User: How can a nanobody grip a helix and a neighbouring strand where acidic and basic side chains mingle with leucines? My target is a Gnk2-homologous domain-containing protein from fabids.

Target: MWNVEDVENPTSFNLKVKDLLSRLSNKAYANPKFYATGDLKLDSSSKLYGLAQCTRDLSGLDCKKCLDTAISELPNCCDGKRGGRVVGGSCNVRYELYHFVHA

Starting nanobody: QVQLVESGGGSVQAGGSLRLSCAASGSTFLISIMGWFRQAPGKEREGVAALYTDDGSTYYADSVKGRFTVSLDNAKNTVYLQMNSLKPEDTALYYCAADTISVSDGPFRLYADYWGQGTQVTVSA

Backbone model:
Amino acid sequence: MWNVEDVENPTSFNLKVKDLLSRLSNKAYANPKFYATGDLKLDSSSKLYGLAQCTRDLSGLDCKKCLDTAISELPNCCDGKRGGRVVGGSCNVRYELYHFVHA
Amino acid sequence: QVQLVESGGGSVQAGGSLRLSCAASGSTFLISIMGWFRQAPGKEREGVAALYTDDGSTYYADSVKGRFTVSLDNAKNTVYLQMNSLKPEDTALYYCAADTISVSDGPFRLYADYWGQGTQVTVSA
Repeated sequence: MWNVEDVENPTSFNLKVKDLLSRLSNKAYANPKFYATGDLKLDSSSKLYGLAQCTRDLSGLDCKKCLDTAISELPNCCDGKRGGRVVGGSCNVRYELYHFVHA
Repeated sequence: QVQLVESGGGSVQAGGSLRLSCAASGSTFLISIMGWFRQAPGKEREGVAALYTDDGSTYYADSVKGRFTVSLDNAKNTVYLQMNSLKPEDTALYYCAADTISVSDGPFRLYADYWGQGTQVTVSA
């Protein structure tokens, strides 16, 4: 197990979080359910899990805007943290180092 | 990061078979889904078949079920599409695709992070 405090720095980890949540956001607002979950592999033995969703009353464009804003707030709440969640008015994004949703 | 190279496209008469191959290179351990899309002239690109690398489960478009088989050779990082009983409506540019995100939605919701250049399949009557 690598030492989380000694990983090159939180910047590398934060980039992977942003990458996952941005890709899930792209899938969520293009999906009639406005919902996407998934994971990406951090290395051969660990995964980062994510969720992006909007309320179904939004247009696709408004869902995209809400999710983009939520993702832009990640550095403020969640820099270097092993998990986090940003809740907008009509959307939210979340990430963890453990599986937290089911298909 | 990940590069995909397709091969195996060509021309065949209706009822014939072809096998497409897609070799992945680079950071292939990141790949969670591999699969095939196709695009016929004047039509939207559509998912054809996909395979989840973790458990080997597969998905197929209704139009190809029973005729096409997707498979993976992990040792070679190569996904295959065996196409049998080909019909003229199968004529399209076939794209290999890979996704680093394992998504819970079905094959009609696949959005690929990586794409090959495409290989043409032409089925004549």

Model: It has to cover nonpolar surface while accommodating both charges. All structures and outcomes here are computed predictions, with no experiment behind them. Numbering is sequential along each chain, and residues are the binder's unless marked as the target's.

User: Asp54 forms salt bridges with target Lys41 and Lys47; Ala112 has no stable contact. Does D54T+A112D hurt binding?

Model: No, predicted binding is essentially unchanged, so the start remains the baseline. Thr54 only grazes those lysines, but Asp112 pairs with target Lys27, possibly compensating.

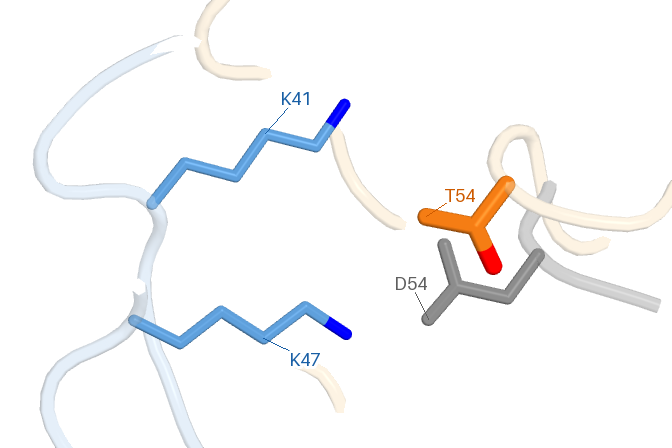
D54T beside target Lys41 and Lys47, with the old side chain gray, the new orange and target residues blue. The close-ups each come from a single predicted structure, whose polar contacts are dashed; the description keeps to bonds found in a majority of the models.

User: Ile101 rests against target Leu20 and Arg23, Ser102 pairs backbones with target Asp39, and Arg109 lacks a steady partner. Does I101Y+S102Q+R109Y attach better?

Model: No, it is predicted to attach less well. Its placement is uncertain, so contacts cannot explain why.

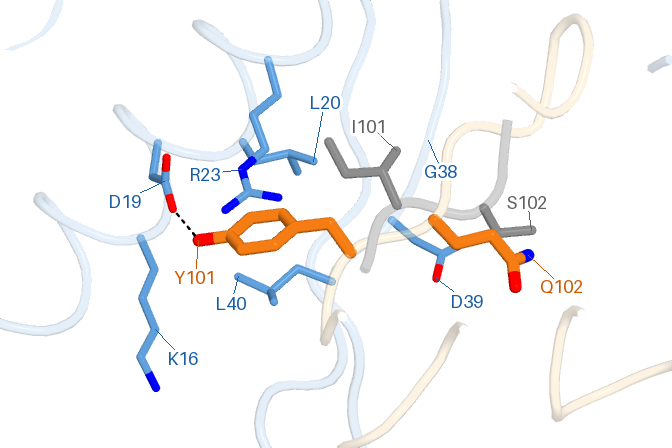
I101Y+S102Q near target Leu20, Arg23 and Asp39.

User: Phe29 meets target Asp43 and hydrogen-bonds through its backbone to target Lys41, which Leu30 also touches. Evaluate F29R+L30Y+I101A, which shortens Ile101 too.

Model: A worse binder in the model, with no reliable pose. Lost nonpolar contact is one possible cause.

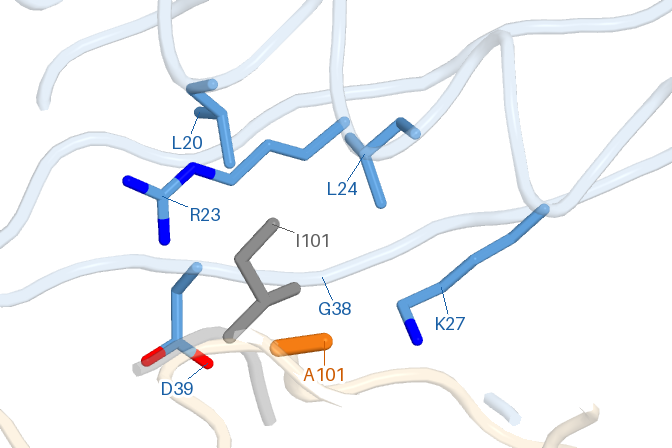
I101A, overlaid on the earlier pose, near target Leu20 and Arg23.

User: What's the outcome of F29S+R109P, replacing that same phenylalanine and the unengaged arginine?

Model: No meaningful predicted shift, and the baseline stays. The pose is uncertain, but the ring seems dispensable here.

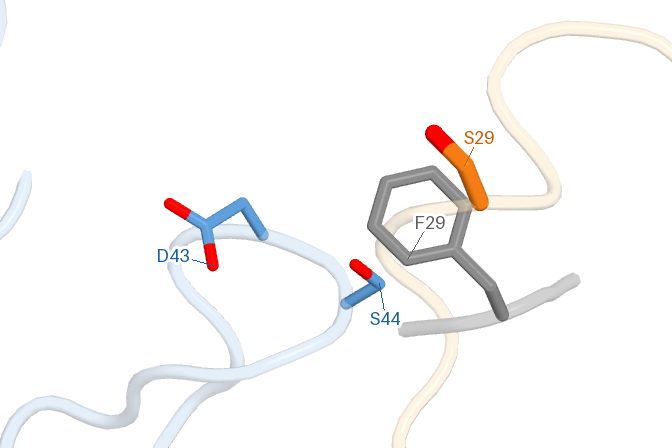
F29S near target Asp43 and Ser44.

User: Ser32 grazes target Lys41; Arg109 and Tyr111 lack stable contacts. Does S32L+R109S+Y111Q hurt?

Model: No, it helps predicted binding greatly and becomes the baseline. Leu32 lies against target Leu40 and Lys41. Gln111 adds packing and a backbone hydrogen bond to target Arg23, which Ser109 brushes. Asp105 gains a salt bridge to target Lys27, while Ile31 loses its backbone bond to target Lys41. Better coverage of both strand and helix probably contributes.

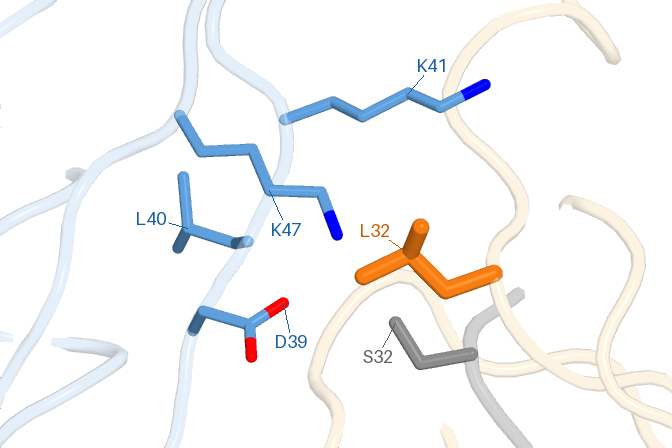
S32L near target Leu40 and Lys41.

User: Ile101 touches target Leu20, Arg23 and Leu40, and Gln111 holds that arginine. Does I101V+Q111Y attach better?

Model: No, far less well by prediction, with no dependable pose. Trimming isoleucine and reverting glutamine may both loosen the hold on the helix.

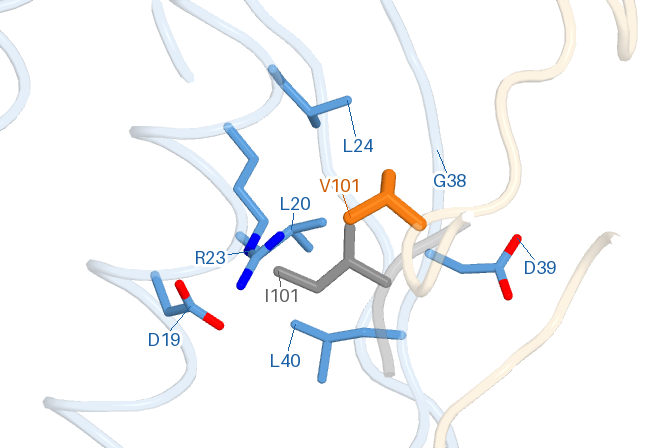
I101V near target Leu20, Arg23 and Leu40.

User: Ser104 hydrogen-bonds to target Thr37, Asp105 pairs with target Lys27, and Ser109 brushes target Arg23. Evaluate S104A+D105T+S109D.

Model: A much worse predicted binder. Ala104 keeps only the backbone pairing, Thr105 disengages, and Asp109 takes over the salt bridge. Losing the hydroxyl at 104 may matter, though it is not tested alone.

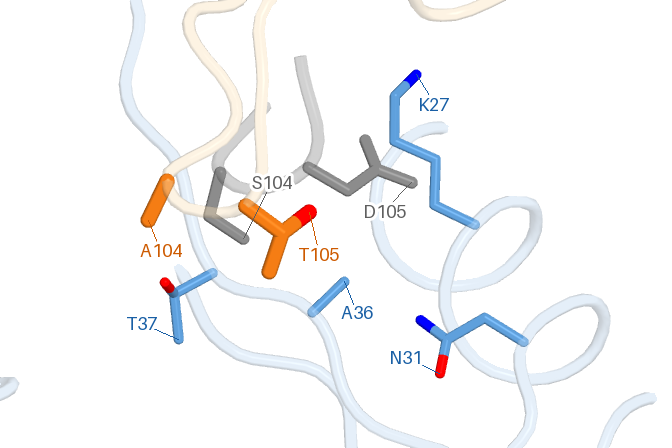
S104A+D105T near target Lys27 and Thr37.

User: Phe29 and Ser102 make backbone bonds to target Lys41 and Asp39, respectively, and Asp105 has its salt bridge. What's the outcome of F29R+S102N+D105L?

Model: A large predicted reduction. No trustworthy pose emerges, leaving the cause open.

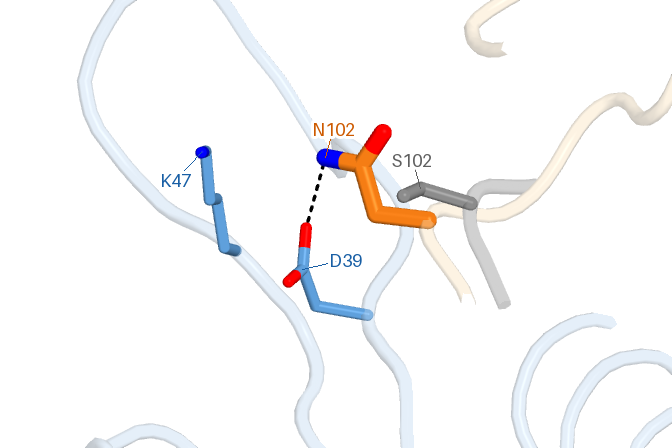
S102N near target Asp39 and Lys47.

User: Tyr52 has no steady partner, while Ser102 pairs with target Asp39. Does Y52R+S102F hurt?

Model: No, it helps in the model and becomes the baseline. Phe102 keeps the backbone bond, and Arg52 forms a salt bridge with target Asp39. That may outweigh Asp105 losing its bridge and like charges sitting close: Arg52 by target Lys47, and Asp54 by target Asp39.

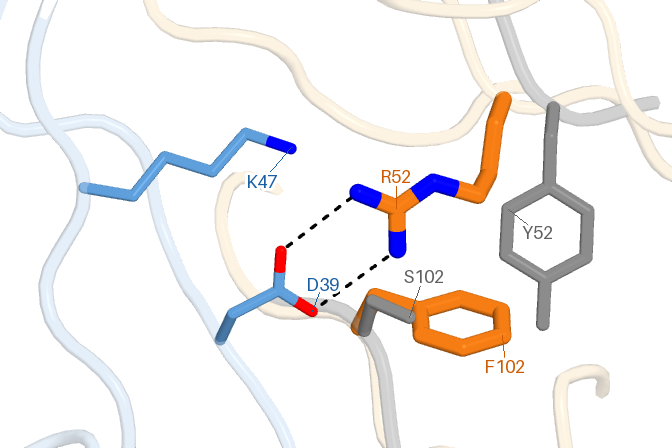
Y52R+S102F near target Asp39 and Lys47.

User: Leu30 leans on target Lys41, Gly106 grazes target Lys27, and Asp113 pairs with target Arg23 near target Asp19. Does L30S+G106S+D113E attach better?

Model: Yes, it is predicted to, making it the baseline. Ser106 hydrogen-bonds to target Lys27, Ser30 only skims target Lys41, and Glu113 disengages. The new bond and reduced repulsion from target Asp19 could both contribute.

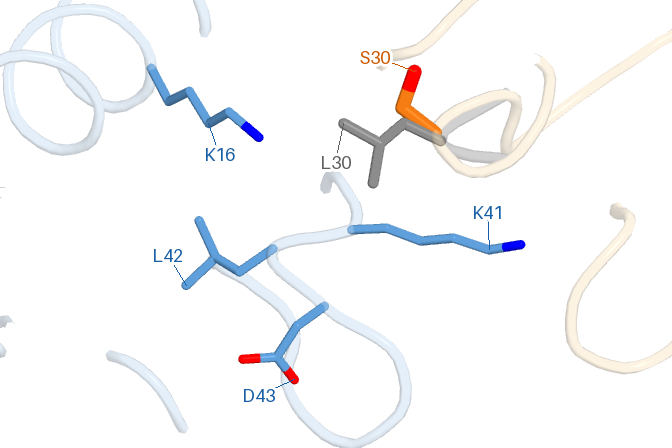
L30S near target Lys41, Leu42 and Asp43.

User: Ser30 skims target Lys41; Phe102 and Ser104 bond to target Asp39 and Thr37. Evaluate S30T+F102L+S104K.

Model: A worse binder, as computed. Thr30 makes only faint contacts, and both backbone pairings persist. Losing the Ser104 side-chain bond and Leu32's packing against target Leu40 and Lys41 may explain it.

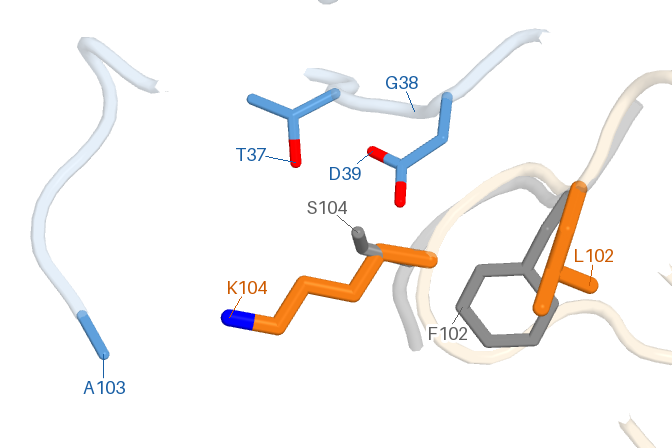
F102L+S104K near target Thr37, Gly38 and Asp39.

User: Arg52 and Phe102 engage target Asp39, and Ser106 bonds to target Lys27. What's the outcome of R52K+F102Y+S106Q?

Model: A predicted reduction. Tyr102 keeps the backbone bond, but Gln106 touches without hydrogen-bonding, and Lys52 loses the salt bridge while staying near target Lys47. Positive charge alone seems insufficient; arginine's reach and forked tip may matter.

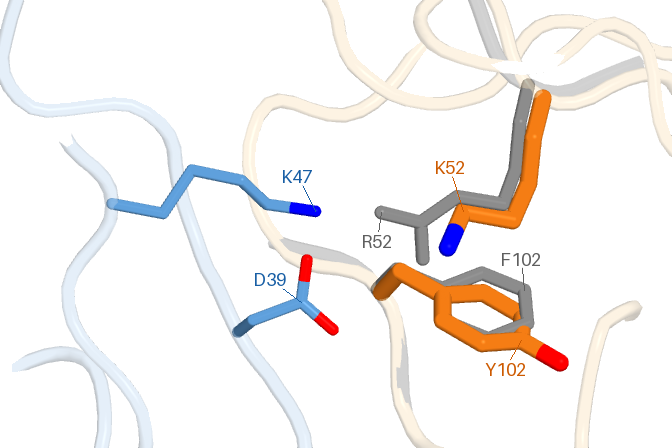
R52K+F102Y near target Asp39 and Lys47.

User: Leu32 covers target Asp39, Leu40 and Lys41, which Thr100 grazes. Ile101 spans target Asp19, Leu20, Arg23 and Leu40. Does L32D+T100D+I101T hurt?

Model: Yes, it hurts modelled binding. Asp32 pairs with target Lys47 and Asp100 bonds to the backbone of target Lys41, but they approach target Asp39 and Asp19, respectively. Thr101 retains only target Arg23. Repulsion and lost nonpolar packing probably outweigh the gains.

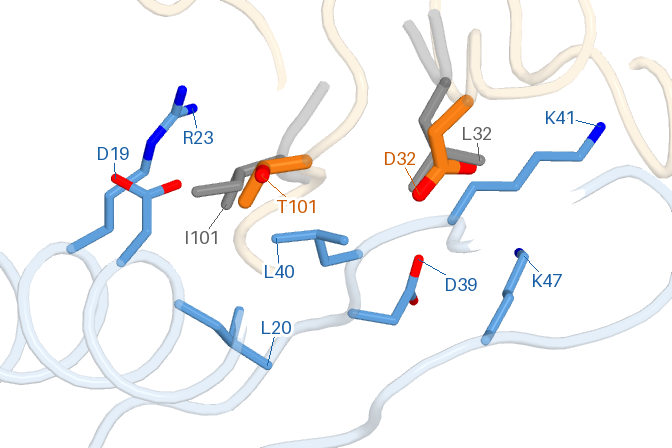
L32D+I101T near target Arg23, Asp39, Leu40 and Lys47.

User: Returning to the two partners of target Asp39, Arg52 and Phe102, does R52W+F102Y attach better?

Model: No, it is expected to attach far less well. Tyr102 preserves the backbone pairing, but Trp52 finds no stable contact, and Leu32 leaves target Leu40. The missing salt bridge is a likely contributor.

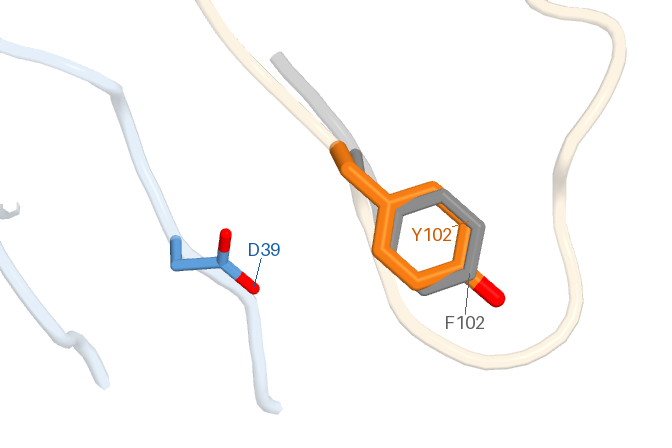
F102Y beside target Asp39.

User: Phe29 now lies along target Leu42, Asp43 and Ser44. Evaluate F29S+R52F+F102S, which also replaces those two partners.

Model: A much worse predicted binder. Ser29 makes a backbone bond to target Lys41 and Ser102 keeps its pairing, but Phe52 is unengaged, and Ile31 and Thr53 lose bonds that the baseline makes to target Lys41. Since both serines are tolerated in earlier variants, suspicion falls on losing Arg52.

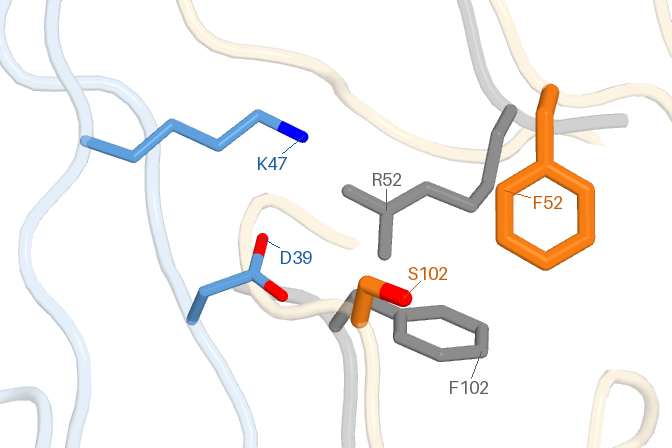
R52F+F102S near target Asp39 and Lys47.

User: Asp99 forms a salt bridge with target Arg23, while Phe29 and Ser30 sit along target residues 41 to 44. What's the outcome of F29M+S30R+D99W?

Model: A reduction in predicted binding. Met29 and Arg30 both bond to target Lys41, but Arg30 approaches target Lys16, Trp99 has no steady partner, and Leu32 loses packing. Poorer charge matching may be responsible.

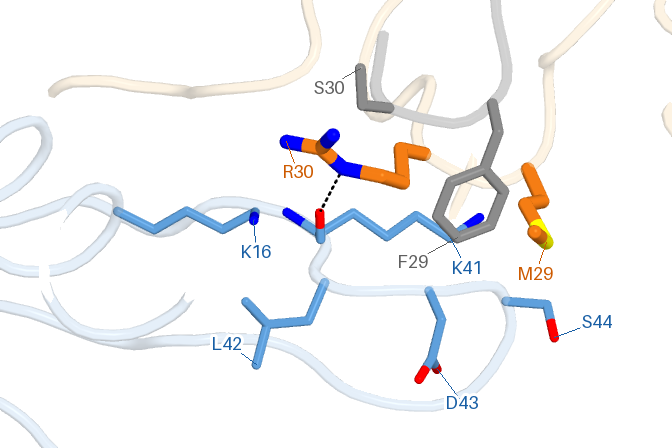
F29M+S30R near target Lys16, Lys41 and Ser44.

User: Phe29 covers target residues 42 to 44, Ile101 sits between helix and strand, and Phe102 pairs with target Asp39. Does F29Y+I101Y+F102L hurt?

Model: Yes, predicted binding falls sharply. Tyr101 keeps isoleucine's partners and hydrogen-bonds to target Asp19, Tyr29 contacts target Lys41 and Asp43, and Leu102 stays paired. However, Ile31, Leu32 and Thr53 lose strand contacts, perhaps because added bulk shifts the binder.

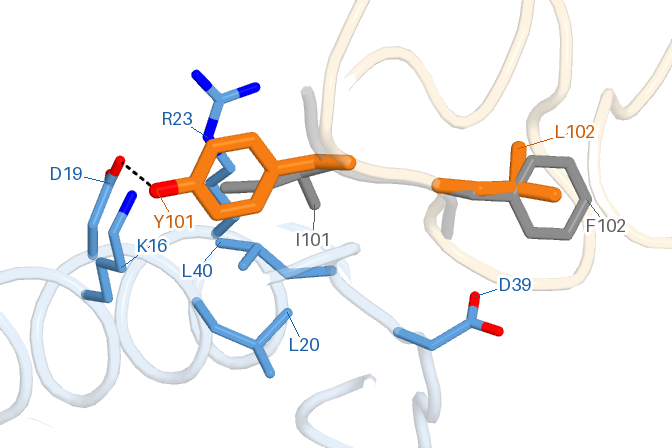
I101Y+F102L near target Asp19, Leu20, Arg23 and Asp39.

User: Ser30 skims target Lys41; Asp54 and Asp99 form salt bridges with target Lys47 and Arg23. Does S30K+D54E+D99L attach better?

Model: No, far less well in the prediction. Removing Asp99's charge could matter, but the pose is too uncertain to tell.

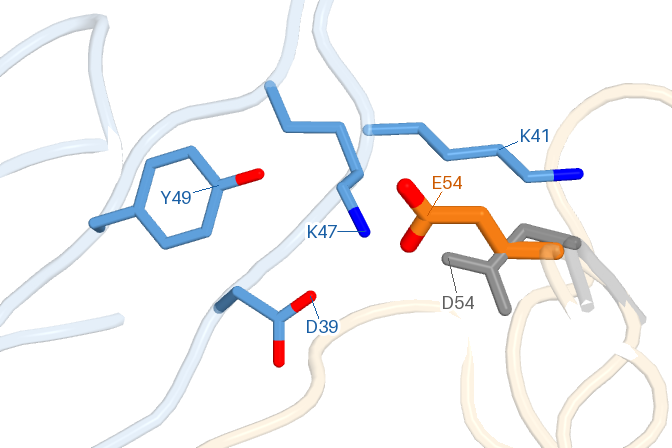
D54E, overlaid on the earlier pose, near target Asp39, Lys41 and Lys47.

User: Which design comes out best overall?

Model: The one carrying L30S+S32L+Y52R+S102F+G106S+R109S+Y111Q+D113E. It is predicted to bind far better than the start, with a confidently modelled interface.

Final nanobody: QVQLVESGGGSVQAGGSLRLSCAASGSTFSILIMGWFRQAPGKEREGVAALRTDDGSTYYADSVKGRFTVSLDNAKNTVYLQMNSLKPEDTALYYCAADTIFVSDSPFSLQAEYWGQGTQVTVSA

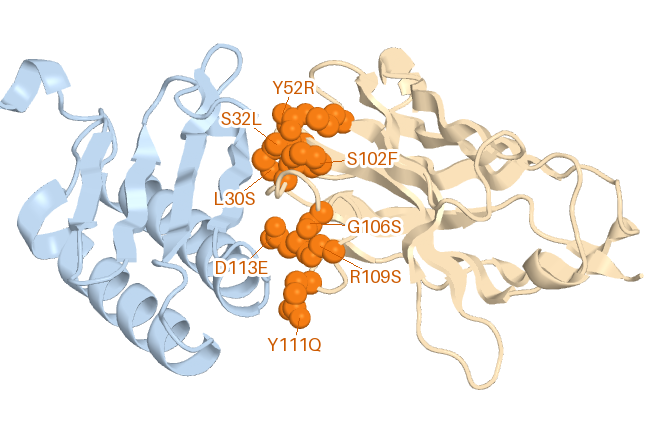
The final complex, with the target pale blue, the binder pale orange and side chains changed from the start as orange spheres.

User: What does this target want from a binder?

Model: The swaps come in groups, so individual roles are inferred. The predictions favor an aliphatic centre, with Leu32 on the strand around target Leu40, and Ile101 reaching from there to target Leu20 and Arg23. Around it they favor matched charges: Arg52 for target Asp39, Asp99 for target Arg23 and, less certainly, Asp54 for target Lys47.

Positions 102 and 104 pair backbones with target Asp39 and Thr37, while Ile31 and Thr53 hydrogen-bond to target Lys41. Small hydroxyl side chains at 104 and 106 appear to suit target Thr37 and Lys27, and Gln111 rests on target Arg23.

The predictions disfavor variants that resize Ile101, replace Arg52, put nonpolar residues at 99, or bring acids to 32 and 100, close to the target's own aspartates.